# Substitutions in a minibinder against a 4Fe-4S dicluster domain-containing protein

The target was a 4Fe-4S dicluster domain-containing protein.

Target sequence: MKNEYLKNYGAPSLDELKKLPSFPKRKDFEKGPIAVIECIEEIPCNPCEKSCPTGAITIGKPITNLPRIHFEKCIGCGICVAACPGLAIYIKHLNYSEEEALISFPYEFLHLPQKDDIVKLVGRLGEEICKGKVVEILNAKWNNHTPIIRVSYNKKYFDKVVTIKRLKKNNCHNKMNNL

Starting binder sequence: NPVRELVALLSRRGRRKLLQYLQIAAAAGSFQAQLRTVRRIARRHGAIEGLTNEEVLERVRAIWENPSYLQ

The two are predicted to dock like this:
């Protein structure tokens, strides 16, 4: 079967991701935040497994296996988000509030947002989806030197949102207008 | 060169993480894993801003239509 989105754009579609061994279904988000692993590369890599404090993420043998995650063991801590060198893991929380979801993602670009900034959320191809509000920036020793940005947004966009549009030097402290 | 453009936009920690990934993919002999990951990160975050969506698509298509880029 062809992975046409992955071949043509370098990023998998949602339909291609749903074929991964442990891509979550809607029901898996009902109990709280969980890690979403979008790694599609069969390479000898296991920081996600090694870093997981509950053993929720397994690679096993051979080390080139795609990762599997046991959502019942996942506590949504985000350690794997920071550990993944491919930046392929984020935490999603569907029921953050009645109307909003929360996404926590790694951000290794030079110009960080600040708490309360309004940012542009993007999909898997970088297409603008909606605006969101920066709730928190986690930059502590436990997250292994990787800034993790937490952004709230309207949960109707839950399946599309994966990160933010990169901030530029001139915009790193600017508020987004309400439009 | 999208790799050079992406590296210029990353923090020092982000560059270290990208190099770690590229070393792992190279150990697997996988040029495609390297290329896909660089394009995913760059495109997803708007790091290739000098190109329209159609120009990015043309570059991706040209790579897949010329197997020498995949070897």
């Amino acid at each position: 079967m062809k992975n046409e989105y992955l071949k043509n754009y370098g990023a998998p579609s949602l339909d291609e991701l749903k074929k991964l061994p442990s891509f979550p279904k809607r029901k898996d988000f009902e109990k709280g935040p969980i890690a979403v692993i979008e790694c599609i590369e069969e390479i000898p890599c296991n920081p996600c497994e090694k870093s997981c404090p509950t053993g929720a993420i397994t690679i096993g043998k051979p080390i080139t296996n795609l990762p599997r995650i046991h959502f019942e063991k996942c506590i949504g801590c985000g350690i794997c988000v920071a550990a993944c060198p491919g930046l392929a893991i984020y935490i999603k929380h569907l029921n953050y509030s009645e109307e909003e979801a929360l996404i926590s993602f790694p951000y290794e670009f030079l110009h960080l947002p600040q708490k309360d900034d309004i940012v542009k959320l993007v999909g898997r191809l970088g297409e603008e989806i909606c605006k969101g509000k920066v709730v928190e920036i986690l930059n502590a020793k436990w997250n292994n030197h990787t800034p993790i940005i937490r952004v709230s947004y309207n949960k109707k966009y839950f399946d599309k949102v994966v990160t933010i549009k990169r901030l530029k030097k001139n915009n790193c402290h600017n508020k987004m207008n309400n439009l | 060169n999208p790799v050079r453009e992406l590296v210029a936009l990353l923090s020092r920690r982000g560059r270290r993480k990208l190099l770690q990934y590229l070393q792992i993919a190279a150990a697997a002999g996988s040029f495609q894993a390297q290329l896909r990951t660089v394009r995913r990160i760059a495109r997803r975050h708007g790091a290739i801003e000098g190109l329209t969506n159609e120009e990015v698509l043309e570059r991706v298509r040209a790579i897949w239509e010329n197997p020498s880029y995949l070897q």

All structures here were modelled, and every effect on binding is a prediction rather than a measurement.

## Mutant 1: Y21L

Y21L, in binder helix 2, was predicted to weaken binding relative to the starting design, which remained the baseline. Tyrosine had rested against target I43, P85 and G86, whereas leucine reached only G86. The smaller side chain probably could not span this nonpolar patch.

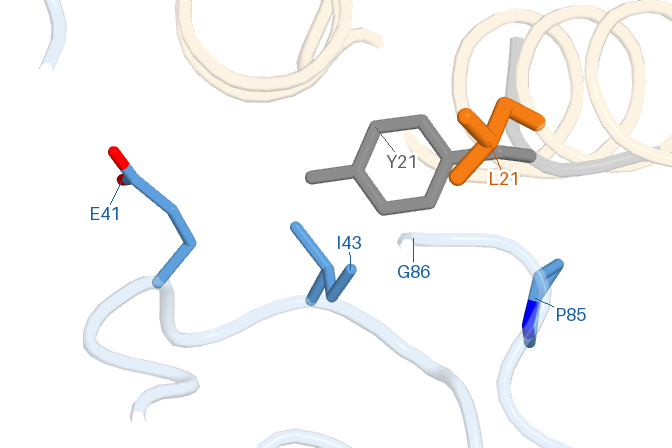
Y21L, with the old side chain in gray, the new one in orange, and target E41, I43, P85 and G86 in blue. Only one of the repeated predictions is pictured each time, with dashes for its possible hydrogen bonds; a bond that most other predictions lack is treated as absent in the text.

## Mutant 2: L10M

Predicted binding was essentially unchanged by L10M, in the loop after binder helix 1. Both leucine and methionine lay against target F109, suggesting that either hydrophobic side chain could serve there. The substitution was not carried forward.

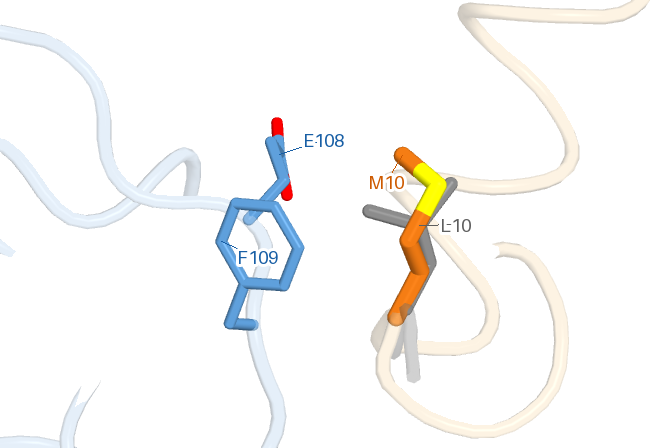
L10M beside target E108 and F109.

## Mutant 3: Y21E

Y21E, in helix 2, was predicted to be strongly deleterious and was dropped. The model could not place this binder reliably, leaving its contacts unknown. A charged carboxylate would plausibly be a poor replacement for the ring that had covered target I43, P85 and G86.

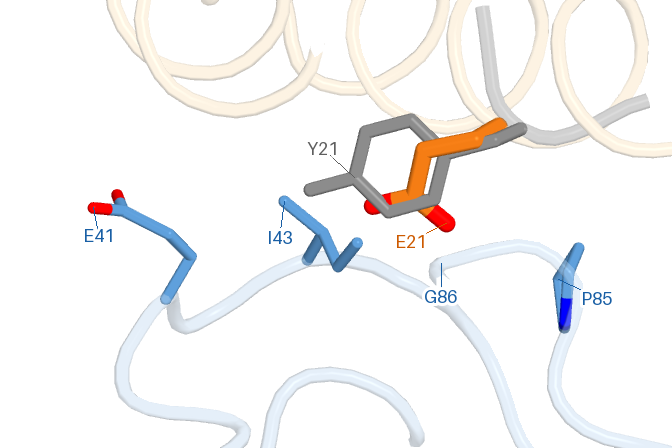
Y21E with target E41, I43, P85 and G86.

## Mutant 4: K17R

With K17R in helix 2, the design was much less likely to bind, by the model. Lysine had formed a salt bridge with target E108, hydrogen-bonded to T146 and the A82 backbone, and touched P85. No dependable complex emerged with arginine, whose broader head may not have fitted among those partners despite keeping the charge. Lysine stayed.

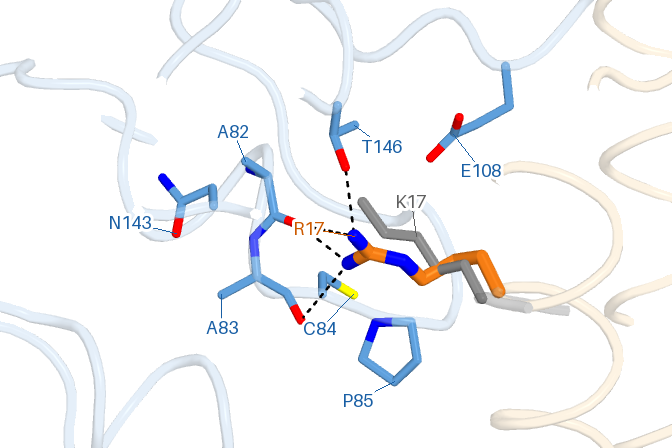
K17R among target A82, P85, E108 and T146.

## Mutant 5: R44Q

R44Q, in binder helix 3, was predicted to strengthen binding greatly and became the baseline. Arginine had contacted target R124, V162 and T163, with a hydrogen bond to the R124 backbone. Glutamine instead lay against target F109 and T163, hydrogen-bonded to T163, and made a main-chain hydrogen bond with R166.

Removing a positive charge near target R124 may have helped in this setting. However, the whole binder shifted, gaining and losing contacts elsewhere, so the benefit could not be assigned to local chemistry alone.

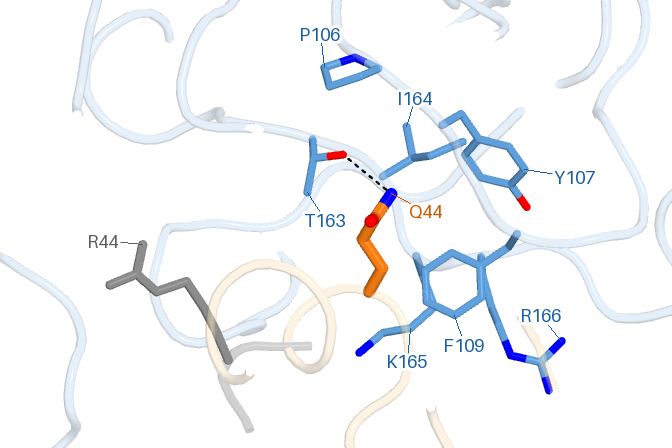
R44Q near target F109, T163 and R166, with the old binder superimposed on the new pose.

## Mutant 6: A42Y

Adding A42Y in helix 3 gave a mutant superior by the score. Alanine had made no consistent target contact, while tyrosine reached target F109, probably burying more of that aromatic ring. The binder moved again: its G14 backbone gained a hydrogen bond to target E108, and its Q20 and I24 regained target P85 and P44, although some other contacts went. The baseline now carried R44Q and A42Y.

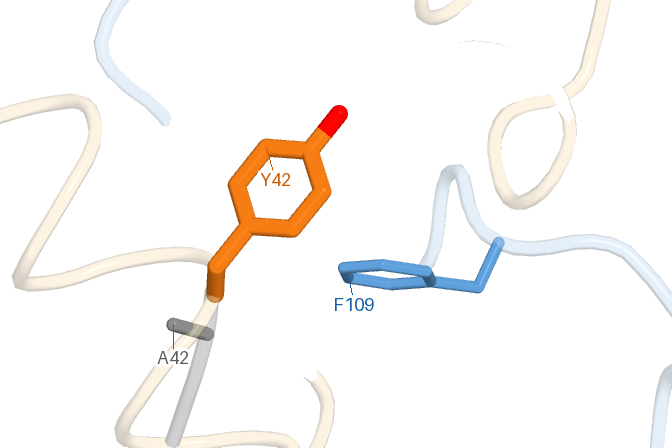
A42Y next to target F109.

## Mutant 7: H45Y

Predicted binding was sharply reduced by H45Y, at the end of helix 3. Histidine had nestled among target Y107, F109 and T163, with a main-chain hydrogen bond to R166. Tyrosine kept only the F109 contact, suggesting that the larger ring did not fit the same space. The baseline stood.

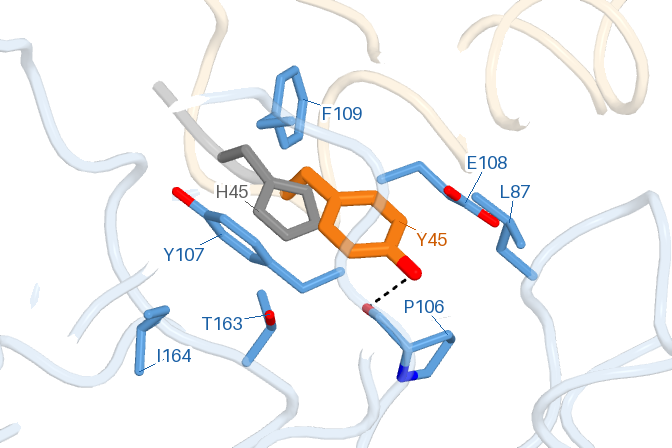
H45Y with target Y107, F109, T163 and I164.

## Mutant 8: G46E

G46E, in the loop after helix 3, was far inferior by the score and was discarded. Glycine had only grazed target R166, and glutamate formed a salt bridge with it, a gain that did not explain the outcome. The loop may have needed glycine's backbone freedom; elsewhere, binder K17, R39 and R40 each lost a contact.

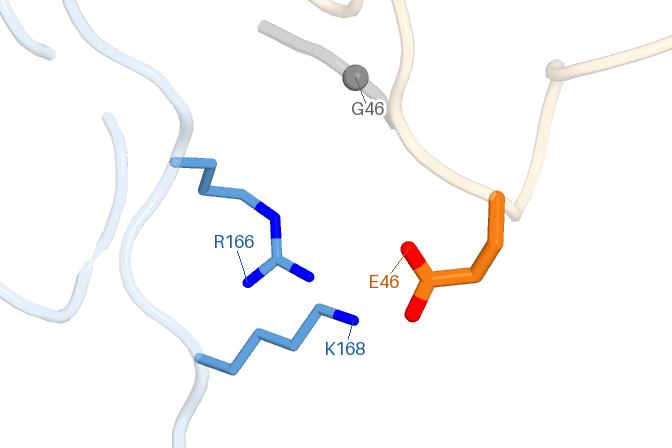
G46E near target R166 and K168, with the old binder overlaid on the new pose.

## Mutant 9: A47K

In the same loop, A47K was predicted to weaken binding substantially. Alanine had sat against target F109, but lysine found no lasting partner. A small nonpolar group apparently suited that ring better than a long charged one, and alanine was retained.

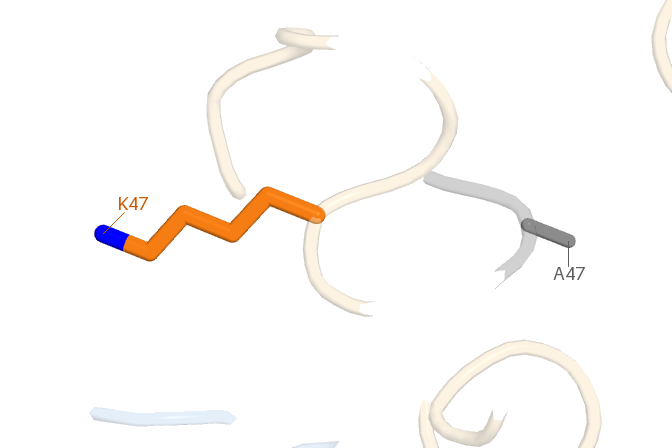
A47K, with the old binder laid onto the new pose and no target residue near enough to draw.

## Mutant 10: R40Y

The model rated R40Y, in helix 3, much less likely to bind. Arginine had hydrogen-bonded to the backbone of target G86 and L87 and touched A11 and A88. Tyrosine instead contacted target A11, P12 and R124, with hydrogen bonds to E38 and, through the main chain, G10. These seemingly did not compensate for arginine's grip on the backbone, and the substitution was dropped.

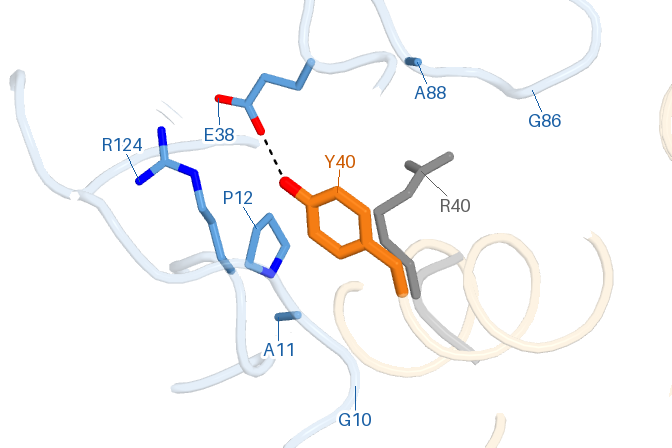
R40Y among target G10, A11, P12, E38, G86, A88 and R124.

## Mutant 11: Y42K

Y42K, in helix 3, was predicted to be highly deleterious, so tyrosine stayed. No trustworthy arrangement of the complex was obtained. Lost packing on target F109 was probably only part of the cause, since alanine had been tolerated here; another positive charge in an arginine-rich helix may also have mattered.

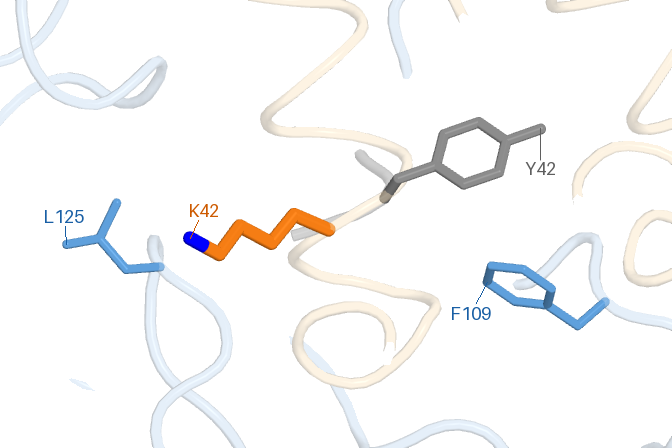
Y42K with target F109 and L125.

## Mutant 12: K17Y

Predicted binding was greatly reduced by K17Y in helix 2, which was also discarded. The binder's placement was too uncertain to read contacts from. Tyrosine could not have reproduced lysine's salt bridge with target E108, and together with K17R this suggested a need for both positive charge and a slender side chain.

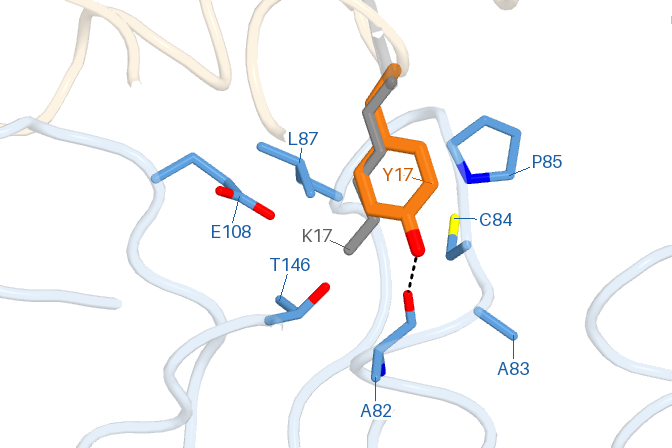
K17Y among target A82, P85, L87, E108 and T146.

## Mutant 13: R36V

R36V, in helix 3, was markedly inferior to the baseline by the score. Valine preserved arginine's contact with target L6 but lost G10 and the salt bridge to E41. Binder Q32 picked up contacts with target L6 and E41, apparently without making up for arginine's reach and charge. Arginine was kept.

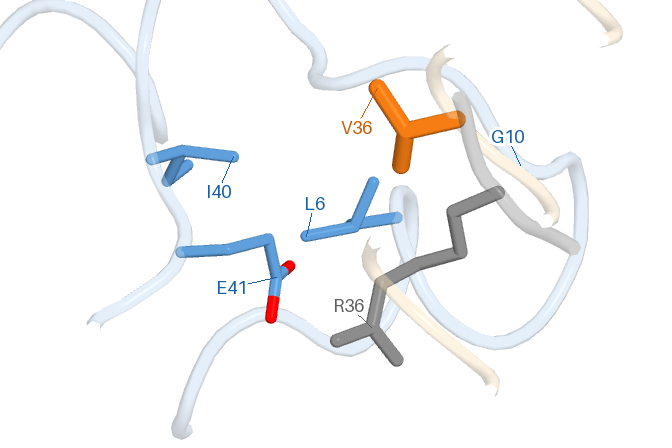
R36V beside target L6, G10, I40 and E41.

## Mutant 14: I41L

The helix 3 substitution I41L was predicted to weaken binding considerably and was not adopted. Isoleucine had touched both target L87 and F109, while leucine touched only L87. Because the two are isomers, the position of the branch probably mattered more than overall hydrophobicity.

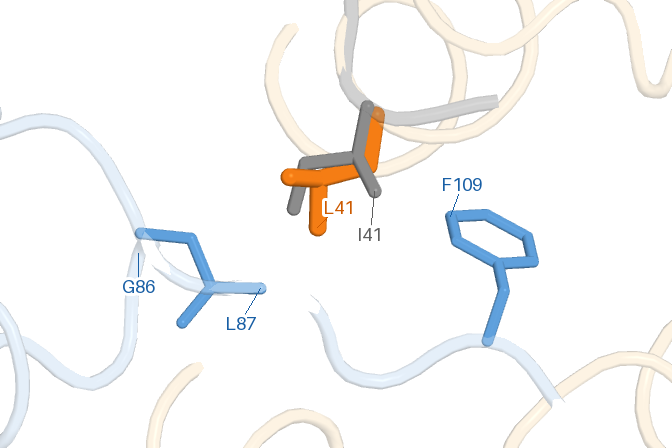
I41L with target G86, L87 and F109.

## Mutant 15: L9Q

L9Q, in binder helix 1, was predicted to be strongly deleterious, leaving the baseline in place. Glutamine kept leucine's contacts with target F109 and R166 and its main-chain hydrogen bond with L110, and added a hydrogen bond to R166. The local contacts therefore did not explain the result, though burying a polar amide against target F109 may have been costly.

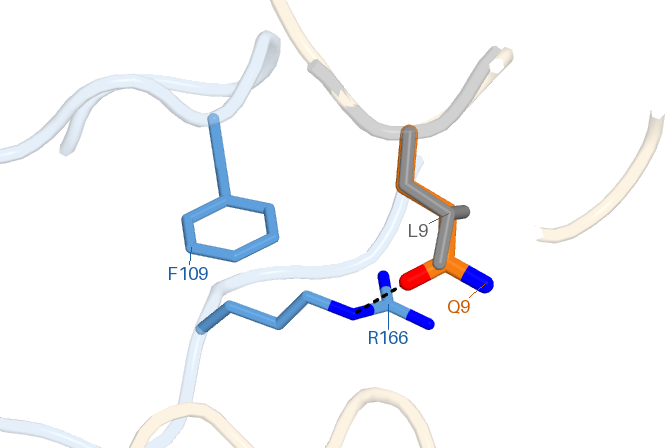
L9Q next to target F109 and R166.

## Mutant 16: Q44R

Q44R, restoring the original helix 3 residue, was predicted to be beneficial and entered the baseline. In the design carrying A42Y, glutamine had lain against target R124 and hydrogen-bonded to its backbone, rather than making the contacts seen in mutant 5. Arginine kept both interactions, reached target V162 and formed a salt bridge with E38, which it had lacked at the start.

That bridge may have outweighed repulsion from nearby target R124. The opposite preferences in mutants 5 and 16 suggested that the better residue here depended on binder position 42 and the accompanying pose.

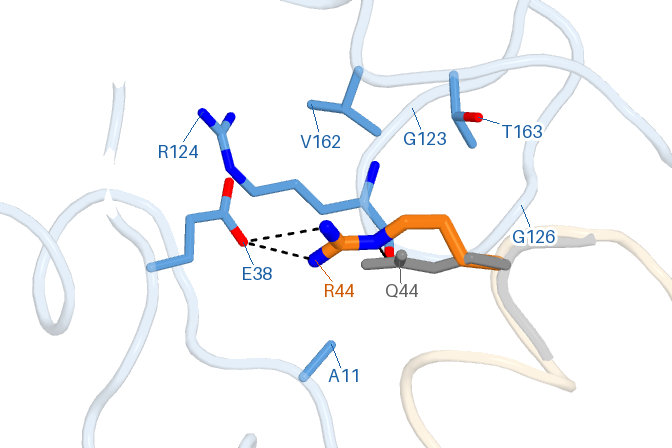
Q44R among target E38, R124, V162 and T163.

## Mutant 17: Y21A

Y21A, in helix 2, made binding much less likely, by the model, and was rejected. Alanine retained target P85 but lost I43 and G86. As with leucine and glutamate, the result pointed to a need for a broad ring across this patch.

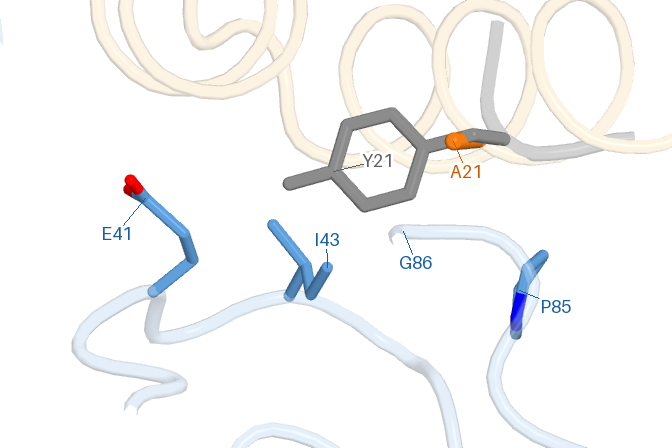
Y21A with target E41, I43, P85 and G86.

## The best design and what the predictions favored

Mutant 16 was the best design, far superior to the start by the score. Because position 44 had returned to arginine, its only net substitution was A42Y.

Final binder sequence: NPVRELVALLSRRGRRKLLQYLQIAAAAGSFQAQLRTVRRIYRRHGAIEGLTNEEVLERVRAIWENPSYLQ

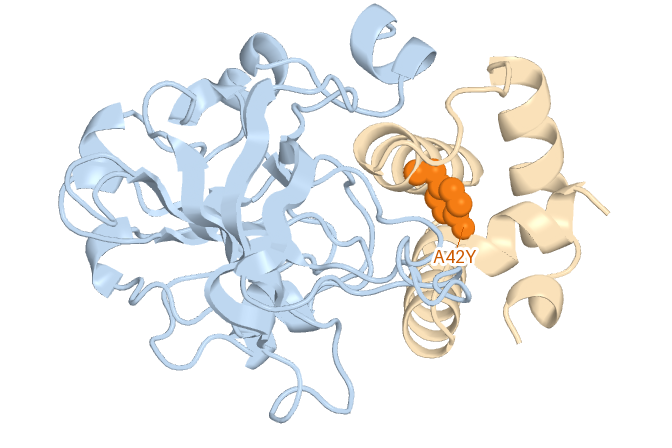
The whole final complex, with the target in pale blue, the binder in pale orange and the A42Y side chain as orange spheres.

The predictions favored surrounding target F109 with well-fitted nonpolar or aromatic side chains, supplied by binder L9, L10, I41, Y42, H45 and A47. Position 10 tolerated methionine, but leucine at 41 and tyrosine at 45 were disfavored, as were glutamine at 9 and lysine at 42 or 47. On a second patch, target I43, P85 and G86, binder Y21 was preferred to every smaller or charged replacement tried.

Among polar contacts, the model favored lysine at binder position 17, near target A82, E108 and T146; arginine at 36, pairing with target E41; and arginine at 40, bonding to the backbone of target G86 and L87. With binder Y42 present, it preferred arginine at 44, within reach of target E38.

Overall, the predictions argued against enlarging binder K17, H45, G46 or A47, against assuming that conservative substitutions are harmless, and against judging a substitution by one new hydrogen bond or salt bridge. They favored adding aromatic packing against target F109 while preserving the polar anchors.